Nanobody side chains against a nuclear transport factor 2 family protein

A site that mixes hydrocarbon, aromatic rings, charged side chains and exposed backbone poses a chemical problem: a binder must cover the nonpolar parts without burying polar groups unpartnered. Here the site belongs to a nuclear transport factor 2 family protein from Alphaproteobacteria, and the binder is a nanobody.

Target sequence: MTAFAEIETLMQAYIENLHDGDISKTDQMFLPECDLCCANDDGSYIHMTLEKYKEVIGGRESPKSKGYPVYGHTISIDQSGPNTAFVKIDCAVQPRYFIDYLSLVRTGEGWKIAAKVYYVQRTED

Starting nanobody: QLQLVESGGGLVQAGGSMRLSCAASRNISNYLTGWHRQAPGKQRELVAKIFEKYATYADSVKGRFTISRDNTKNTVYLQMNSLKVEDTAVYYCAALYAFFYDEYWGQGTQVTVSS

Predicted complex (target, then binder):
Amino acid sequence: MTAFAEIETLMQAYIENLHDGDISKTDQMFLPECDLCCANDDGSYIHMTLEKYKEVIGGRESPKSKGYPVYGHTISIDQSGPNTAFVKIDCAVQPRYFIDYLSLVRTGEGWKIAAKVYYVQRTED
Amino acid sequence: QLQLVESGGGLVQAGGSMRLSCAASRNISNYLTGWHRQAPGKQRELVAKIFEKYATYADSVKGRFTISRDNTKNTVYLQMNSLKVEDTAVYYCAALYAFFYDEYWGQGTQVTVSS
């Protein structure tokens, strides 16, 4: 499987897990050192460690439990060398919709998410 | 349902200090919490927001106001120093669960800064 095909497989699993909210899959996809950041249009700023992100996932109802469909697709993949990539994704944790910017590294355990910066696009009813 | 109740408002002279409190009905550690204000005839504006150790301030209040919170008491604070007449407004506490959905607002507390 090519590195590009491996990244696409990881991104599909990522999109599906936004829907499922399975913390064990989150652990498998992310580096333990991963940080997450968001700057809202009003200037407010969030930073989360992976550990905090898992608490947030565990404290909410998943989109799956609410009956939402899986939503998301990879917009672009930009790879440099064999072990480094950057991915832009249109995705959701409904009723909220996001653009996610994911920095990826390939480790001995495969491709992992090393950083996530995200933007809240919209909220649906 | 998360409920938010503001307190600590009132009348204060320009140059004075005041501390606002916002009591939450449950744990707020996973919420982006903050303060907005609305002066008569104006749109509601962000004053300050905090998530964990990261605070954001409106330019008009930087260096004068400090947001903090105590997760063990489920309370968000706004320390307001060097108050100006233009800080006169109704101050609202707000909370958003880590950017996902459900935004909660308090009923507001009046702050009046007199010269």

Structures and outcomes alike are computed rather than measured, with each replacement's effect inferred from how the modelled interface scores. Numbering is sequential along each chain, and residues belong to the nanobody unless marked as the target's. Each mutant is made from and compared with the incumbent, the best design so far, and its replacements carry forward only if it takes over.

1. Problem: F51, in the CDR2 binding loop, rests against target strand residues I46 and M48. What does F51D do? Solution: The mutant scores far below the incumbent and has no reliable placement. A small carboxylate is probably a poor cover for these nonpolar side chains.

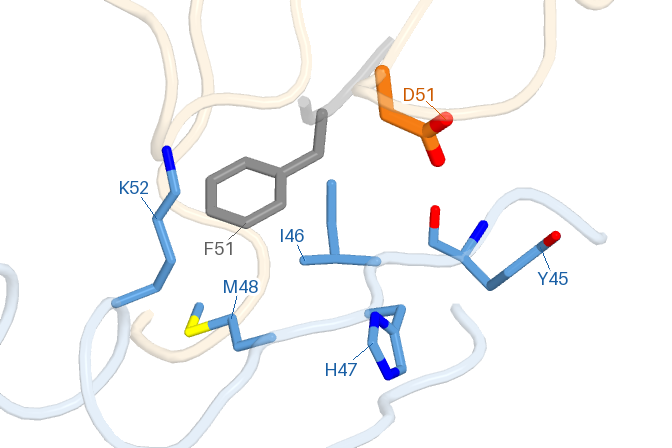
F51D near target I46, H47 and M48, with the old side chain gray, the new one orange and target residues blue. Dashes in these pictures mark polar contacts in a single prediction; a bond that most other predictions lack is treated as absent in the text.

2. Problem: Y101 in CDR3 hydrogen-bonds to target K66 and touches target P95. How does Y101R fare? Solution: It is predicted to be strongly deleterious, leaving the binding geometry uncertain. Repulsion from nearby target K66 and R96 is a plausible cause.

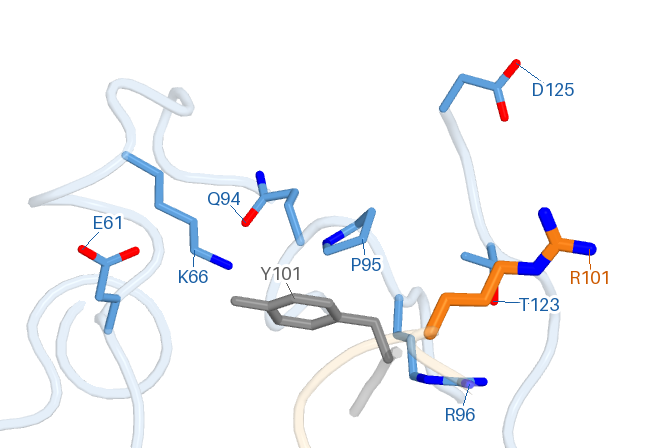
Y101R, laid onto the earlier design's pose, near target K66, P95 and R96.

3. Problem: Y97 in CDR3 lies against target V56, G59 and R60 and hydrogen-bonds to the backbone of the first. What follows from Y97W? Solution: The replacement is predicted to destabilize the complex greatly. No dependable arrangement emerges, perhaps because the bulkier indole cannot put a hydrogen-bond donor where the hydroxyl sits.

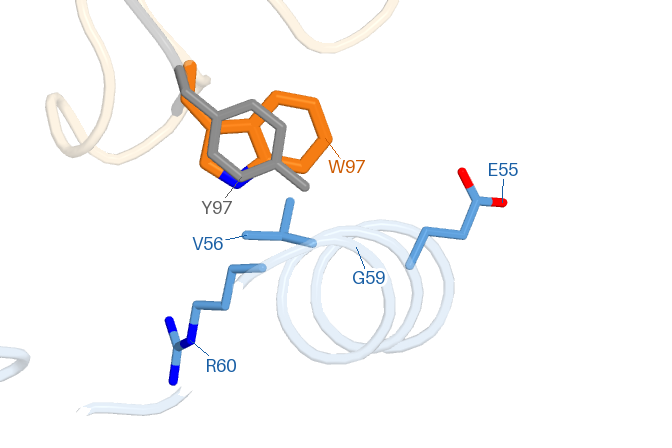
Y97W beside target V56, G59 and R60.

4. Problem: Y54 in CDR2 meets the rings of target Y45 and H47. Where does Y54S rank? Solution: It scores far below the incumbent and cannot be placed with confidence. Serine may be too short to keep contact with this strand.

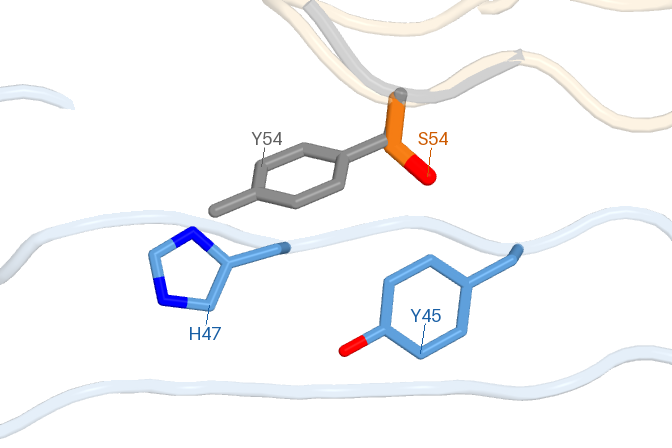
Y54S, laid onto the earlier design's pose, with target Y45 and H47.

5. Problem: In CDR1, N30 hydrogen-bonds to target K52 and touches target V56, while L32 contacts target I46. What happens with N30Y and L32T together? Solution: The pair is predicted to be highly deleterious, and its contacts are uncertain. Crowding at the target helix or lost nonpolar contact could be responsible, but the two replacements cannot be separated.

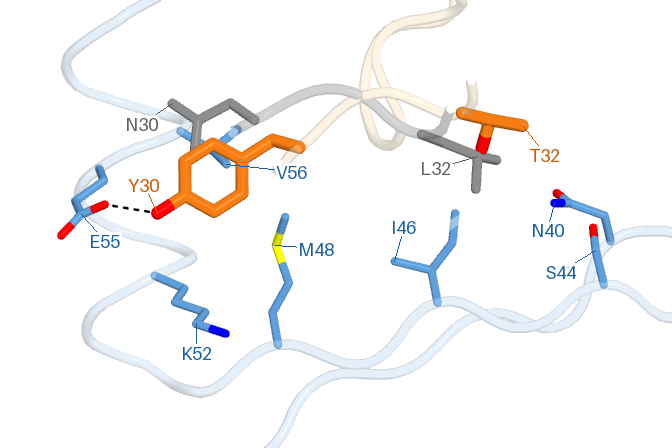
N30Y and L32T near target I46, K52 and V56.

6. Problem: E52 in CDR2 forms a salt bridge with target K52. What is the effect of E52Y? Solution: A large destabilization is predicted, with no trustworthy model of the complex. Tyrosine removes the negative charge and adds bulk, either of which might matter.

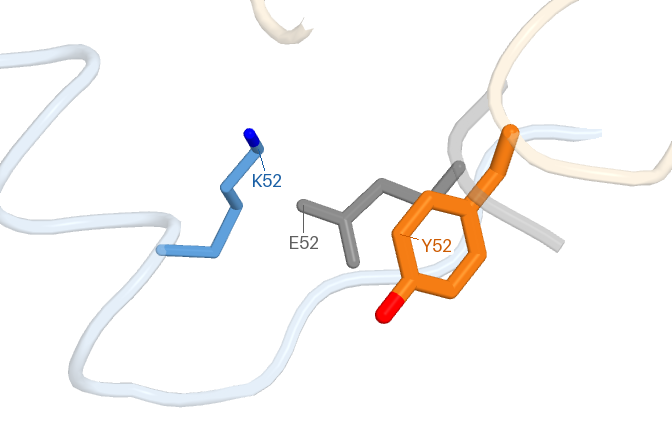
E52Y in the nanobody, beside target K52.

7. Problem: Y54 still touches target Y45 and H47. How does Y54N compare? Solution: This mutant scores above the incumbent and takes its place. N54 touches only target Y45, while F99 loses its backbone hydrogen bond to target R96 and Y101 no longer rests against target K66. These losses do not explain the gain, though asparagine's longer reach may distinguish it from serine.

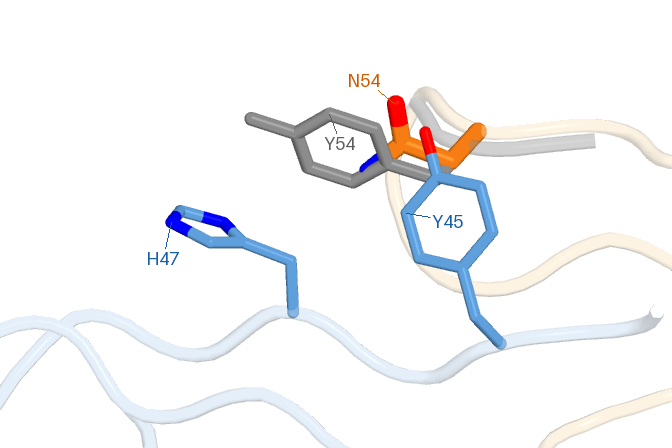
Y54N with target Y45 and H47.

8. Problem: Y104, at the end of CDR3, only grazes target R60. What does Y104H do? Solution: It is predicted to be strongly deleterious, and the nanobody's position becomes uncertain. So slight a contact hardly explains this; the tyrosine may instead support the loop's shape.

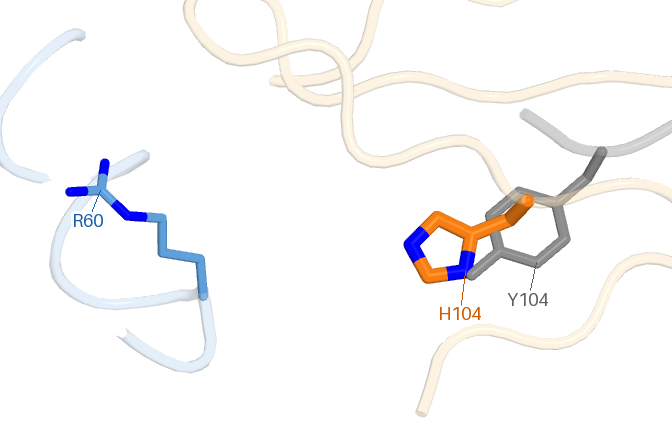
Y104H near target R60.

9. Problem: Y97 offers its ring to target V56, G59 and R60, along with a hydrogen bond to the target backbone. How does Y97L fare? Solution: The mutant scores far below the incumbent, without a credible binding arrangement. Together with the tryptophan result, this suggests that tyrosine's particular shape and hydroxyl matter more than hydrophobicity alone.

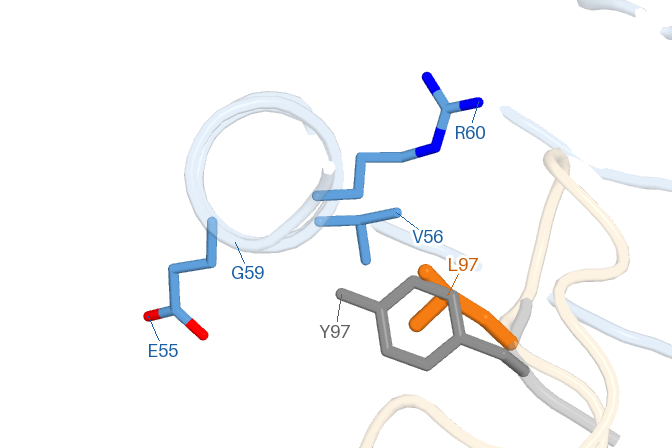
Y97L beside target V56, G59 and R60.

10. Problem: N30 hydrogen-bonds to target K52 and now touches target E55 and V56. What comes of N30D? Solution: It is predicted to destabilize the complex severely, and no contacts can be trusted. Since the shape changes little, the likely cause is a negative charge next to target E55, or loss of the amide donor.

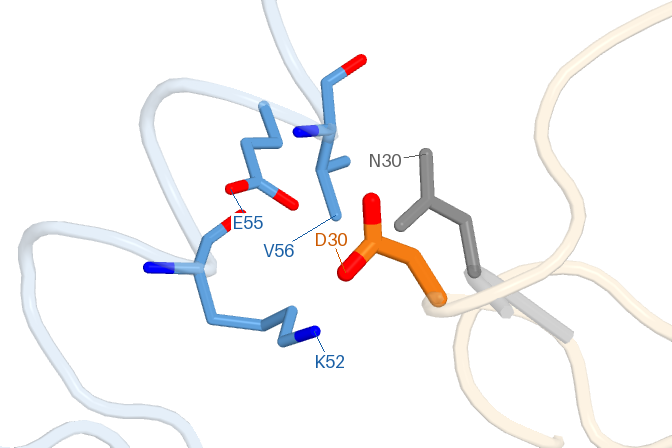
N30D with target K52, E55 and V56.

11. Problem: In CDR2, F51 contacts target I46, H47 and M48, and N54 contacts target Y45. What do F51W and N54W do together? Solution: The mutant scores far above the incumbent, and both replacements carry forward. W51 touches target I46, H47 and K52 and hydrogen-bonds to the backbone of target H47, while W54 covers target Y45 and H47. F99 gains contact with target M48 and V56, although the E52 salt bridge disappears. The indoles plausibly suit this strand by offering broad faces and a donor, but this mutant alone cannot apportion the credit.

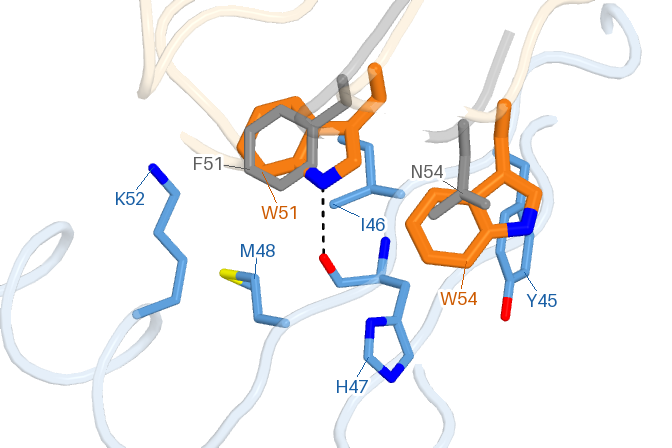
F51W and N54W along target Y45, I46, H47 and M48.

12. Problem: L32 touches target S44 and I46, and F99 in CDR3 nestles among target M48, Y53, V56, V93, F98 and Y118. How do L32I and F99E fare together? Solution: They are predicted to be strongly deleterious. I32 retains target I46, but E99 merely brushes target R96, and D102 loses its salt bridge with target R60. The cost of burying a carboxylate in a nonpolar pocket is the likeliest reason, though L32I may contribute.

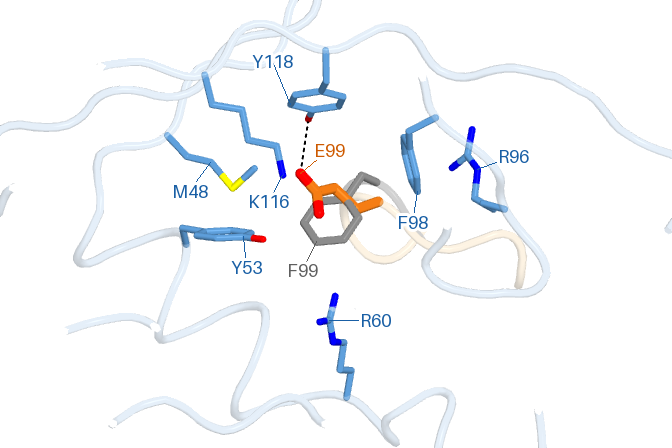
F99E with target M48, Y53, R96, F98 and Y118.

13. Problem: F100 in CDR3 contacts target V56, R60 and V93, and its backbone hydrogen-bonds to target R96. Where does F100Y rank? Solution: It scores below the incumbent. Y100 keeps those contacts, but F99 loses target V93 and the D102 salt bridge breaks. Accommodating the hydroxyl may shift its neighbours in the loop.

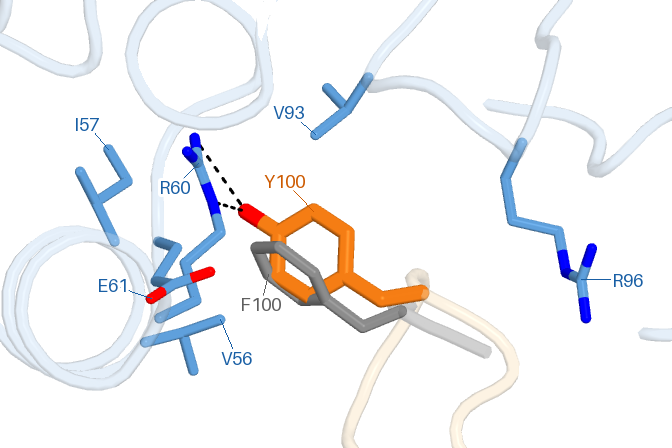
F100Y among target V56, R60, V93 and R96.

14. Problem: W51 touches target I46, H47 and K52 and bonds to the strand's backbone, while F99 fills the nonpolar pocket. What follows from W51P with F99Y? Solution: The pair is predicted to destabilize the complex greatly, leaving its geometry unresolved. Proline removes the indole and may distort CDR2, and tyrosine may bury a hydroxyl; neither effect is isolated.

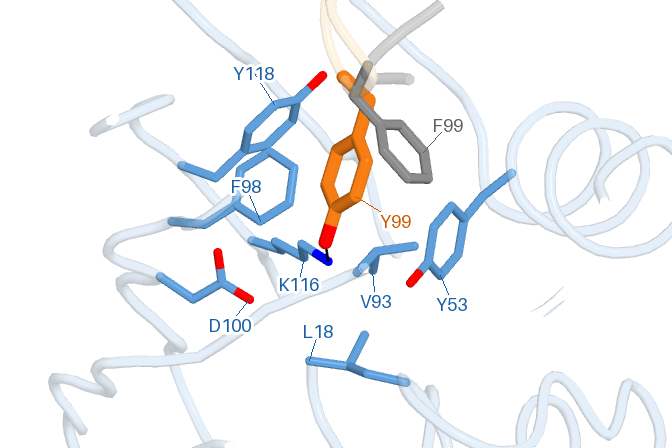
F99Y with target Y53, V93, F98 and Y118.

15. Problem: F99 contacts target M48, Y53, V56, V93, F98 and Y118. What does F99L do? Solution: It is predicted to be about neutral, so the incumbent stays. L99 retains target Y53, V56 and F98, while F100 gains target I57 and loses its backbone hydrogen bond. Nonpolar character seems to matter more here than aromaticity.

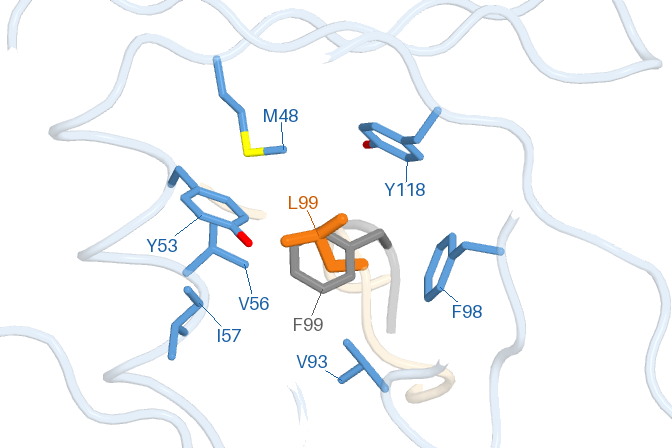
F99L among target Y53, V56, I57 and F98.

16. Problem: F100 lies against target V56, R60 and V93. How does F100W compare? Solution: The replacement is predicted to be deleterious. W100 keeps target V56 and R60 and the backbone bond to target R96, but both it and F99 lose target V93. As with tyrosine, a larger side chain may keep the loop from seating fully.

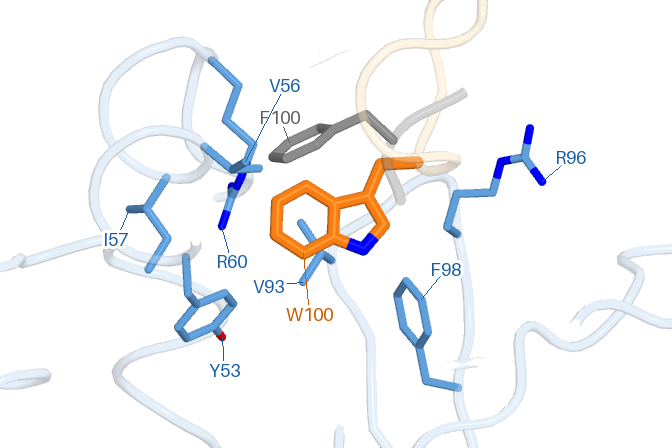
F100W near target V56, R60, V93 and R96.

17. Problem: F100 meets target V56, R60 and V93, and Y101 now touches target P95, R96 and T123. What happens when F100W is combined with Y101F? Solution: The mutant scores below the incumbent. W100 only skims target R96, which is also F101's sole remaining partner. F100W is unfavorable alone and could account for the decline, so the effect of Y101F is unclear.

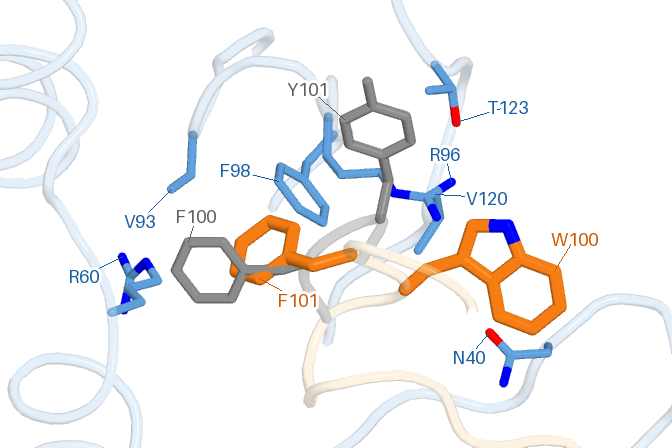
F100W and Y101F, with the old binder laid onto the new pose, near target R60, V93, R96 and T123.

18. Problem: Y101 rests against target P95, R96 and T123. What is the effect of Y101A? Solution: It is predicted to be beneficial, and the mutant becomes the incumbent. A101 still touches target P95 and R96. No new contact explains the gain, but a methyl group may fit here with less strain than a ring and without arginine's charge.

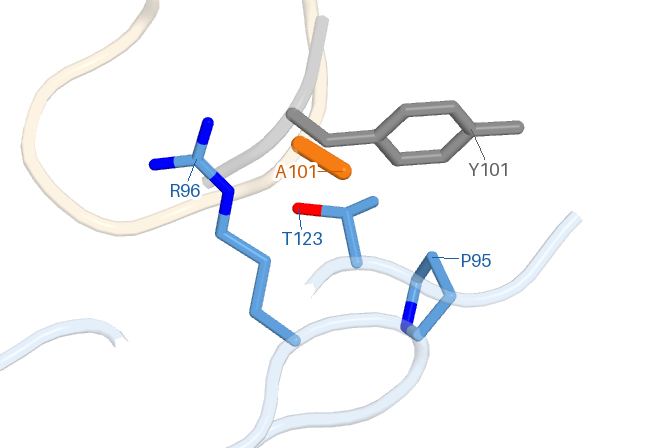
Y101A beside target P95, R96 and T123.

19. Problem: W51 contacts target I46 and H47 and hydrogen-bonds to the latter's backbone. How does W51F fare? Solution: The mutant scores far below the incumbent. F51 touches target I46 and M48 but lacks the hydrogen bond; Y31 also loses its hydrogen bond to target R60, and D102 its close fit against that arginine. This single replacement shows that W51 matters in its own right, probably through its indole NH and larger surface.

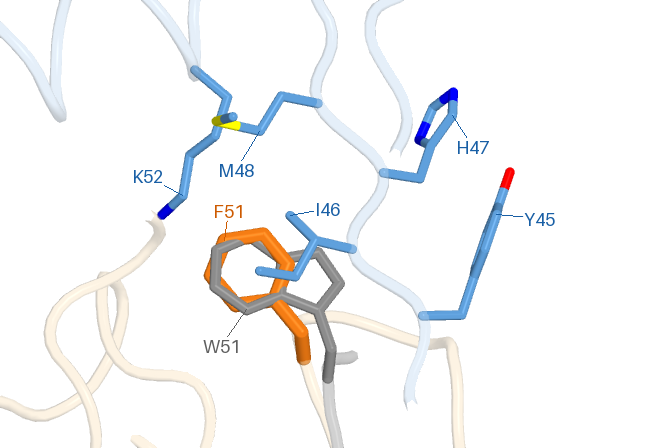
W51F near target I46, H47 and M48.

The best design overall is mutant 18, which carries F51W, Y54W and Y101A relative to the starting nanobody and scores far above it, with a confidently predicted interface.

Final nanobody: QLQLVESGGGLVQAGGSMRLSCAASRNISNYLTGWHRQAPGKQRELVAKIWEKWATYADSVKGRFTISRDNTKNTVYLQMNSLKVEDTAVYYCAALYAFFADEYWGQGTQVTVSS

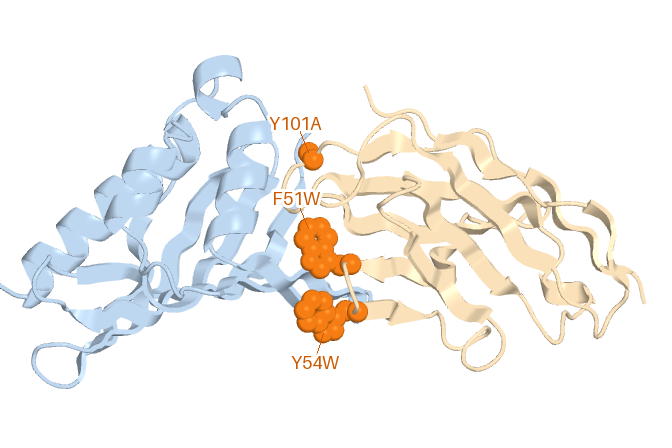
The whole final complex, with the target pale blue, the nanobody pale orange and the side chains that differ from the start as orange spheres.

The predictions favor a binder that covers the target's strand with CDR2 and fills its nonpolar pocket with CDR3. Position 51 wants tryptophan, which covers target I46 and bonds to the backbone of target H47. Tryptophan also fits at 54, although its own contribution is not isolated; asparagine scores above tyrosine there, and serine far below.

In CDR3, the predictions favor tyrosine at 97, phenylalanine or leucine at 99, phenylalanine over larger rings at 100, and a small alanine at 101. Around this core, N30 pairs with target K52, K49 with target D42, and Y31 and D102 with target R60. E52 and Y104 are best retained, although the final contacts do not show why. The predictions argue against negative charge at 30, 51 and probably 99, and against positive charge at 101.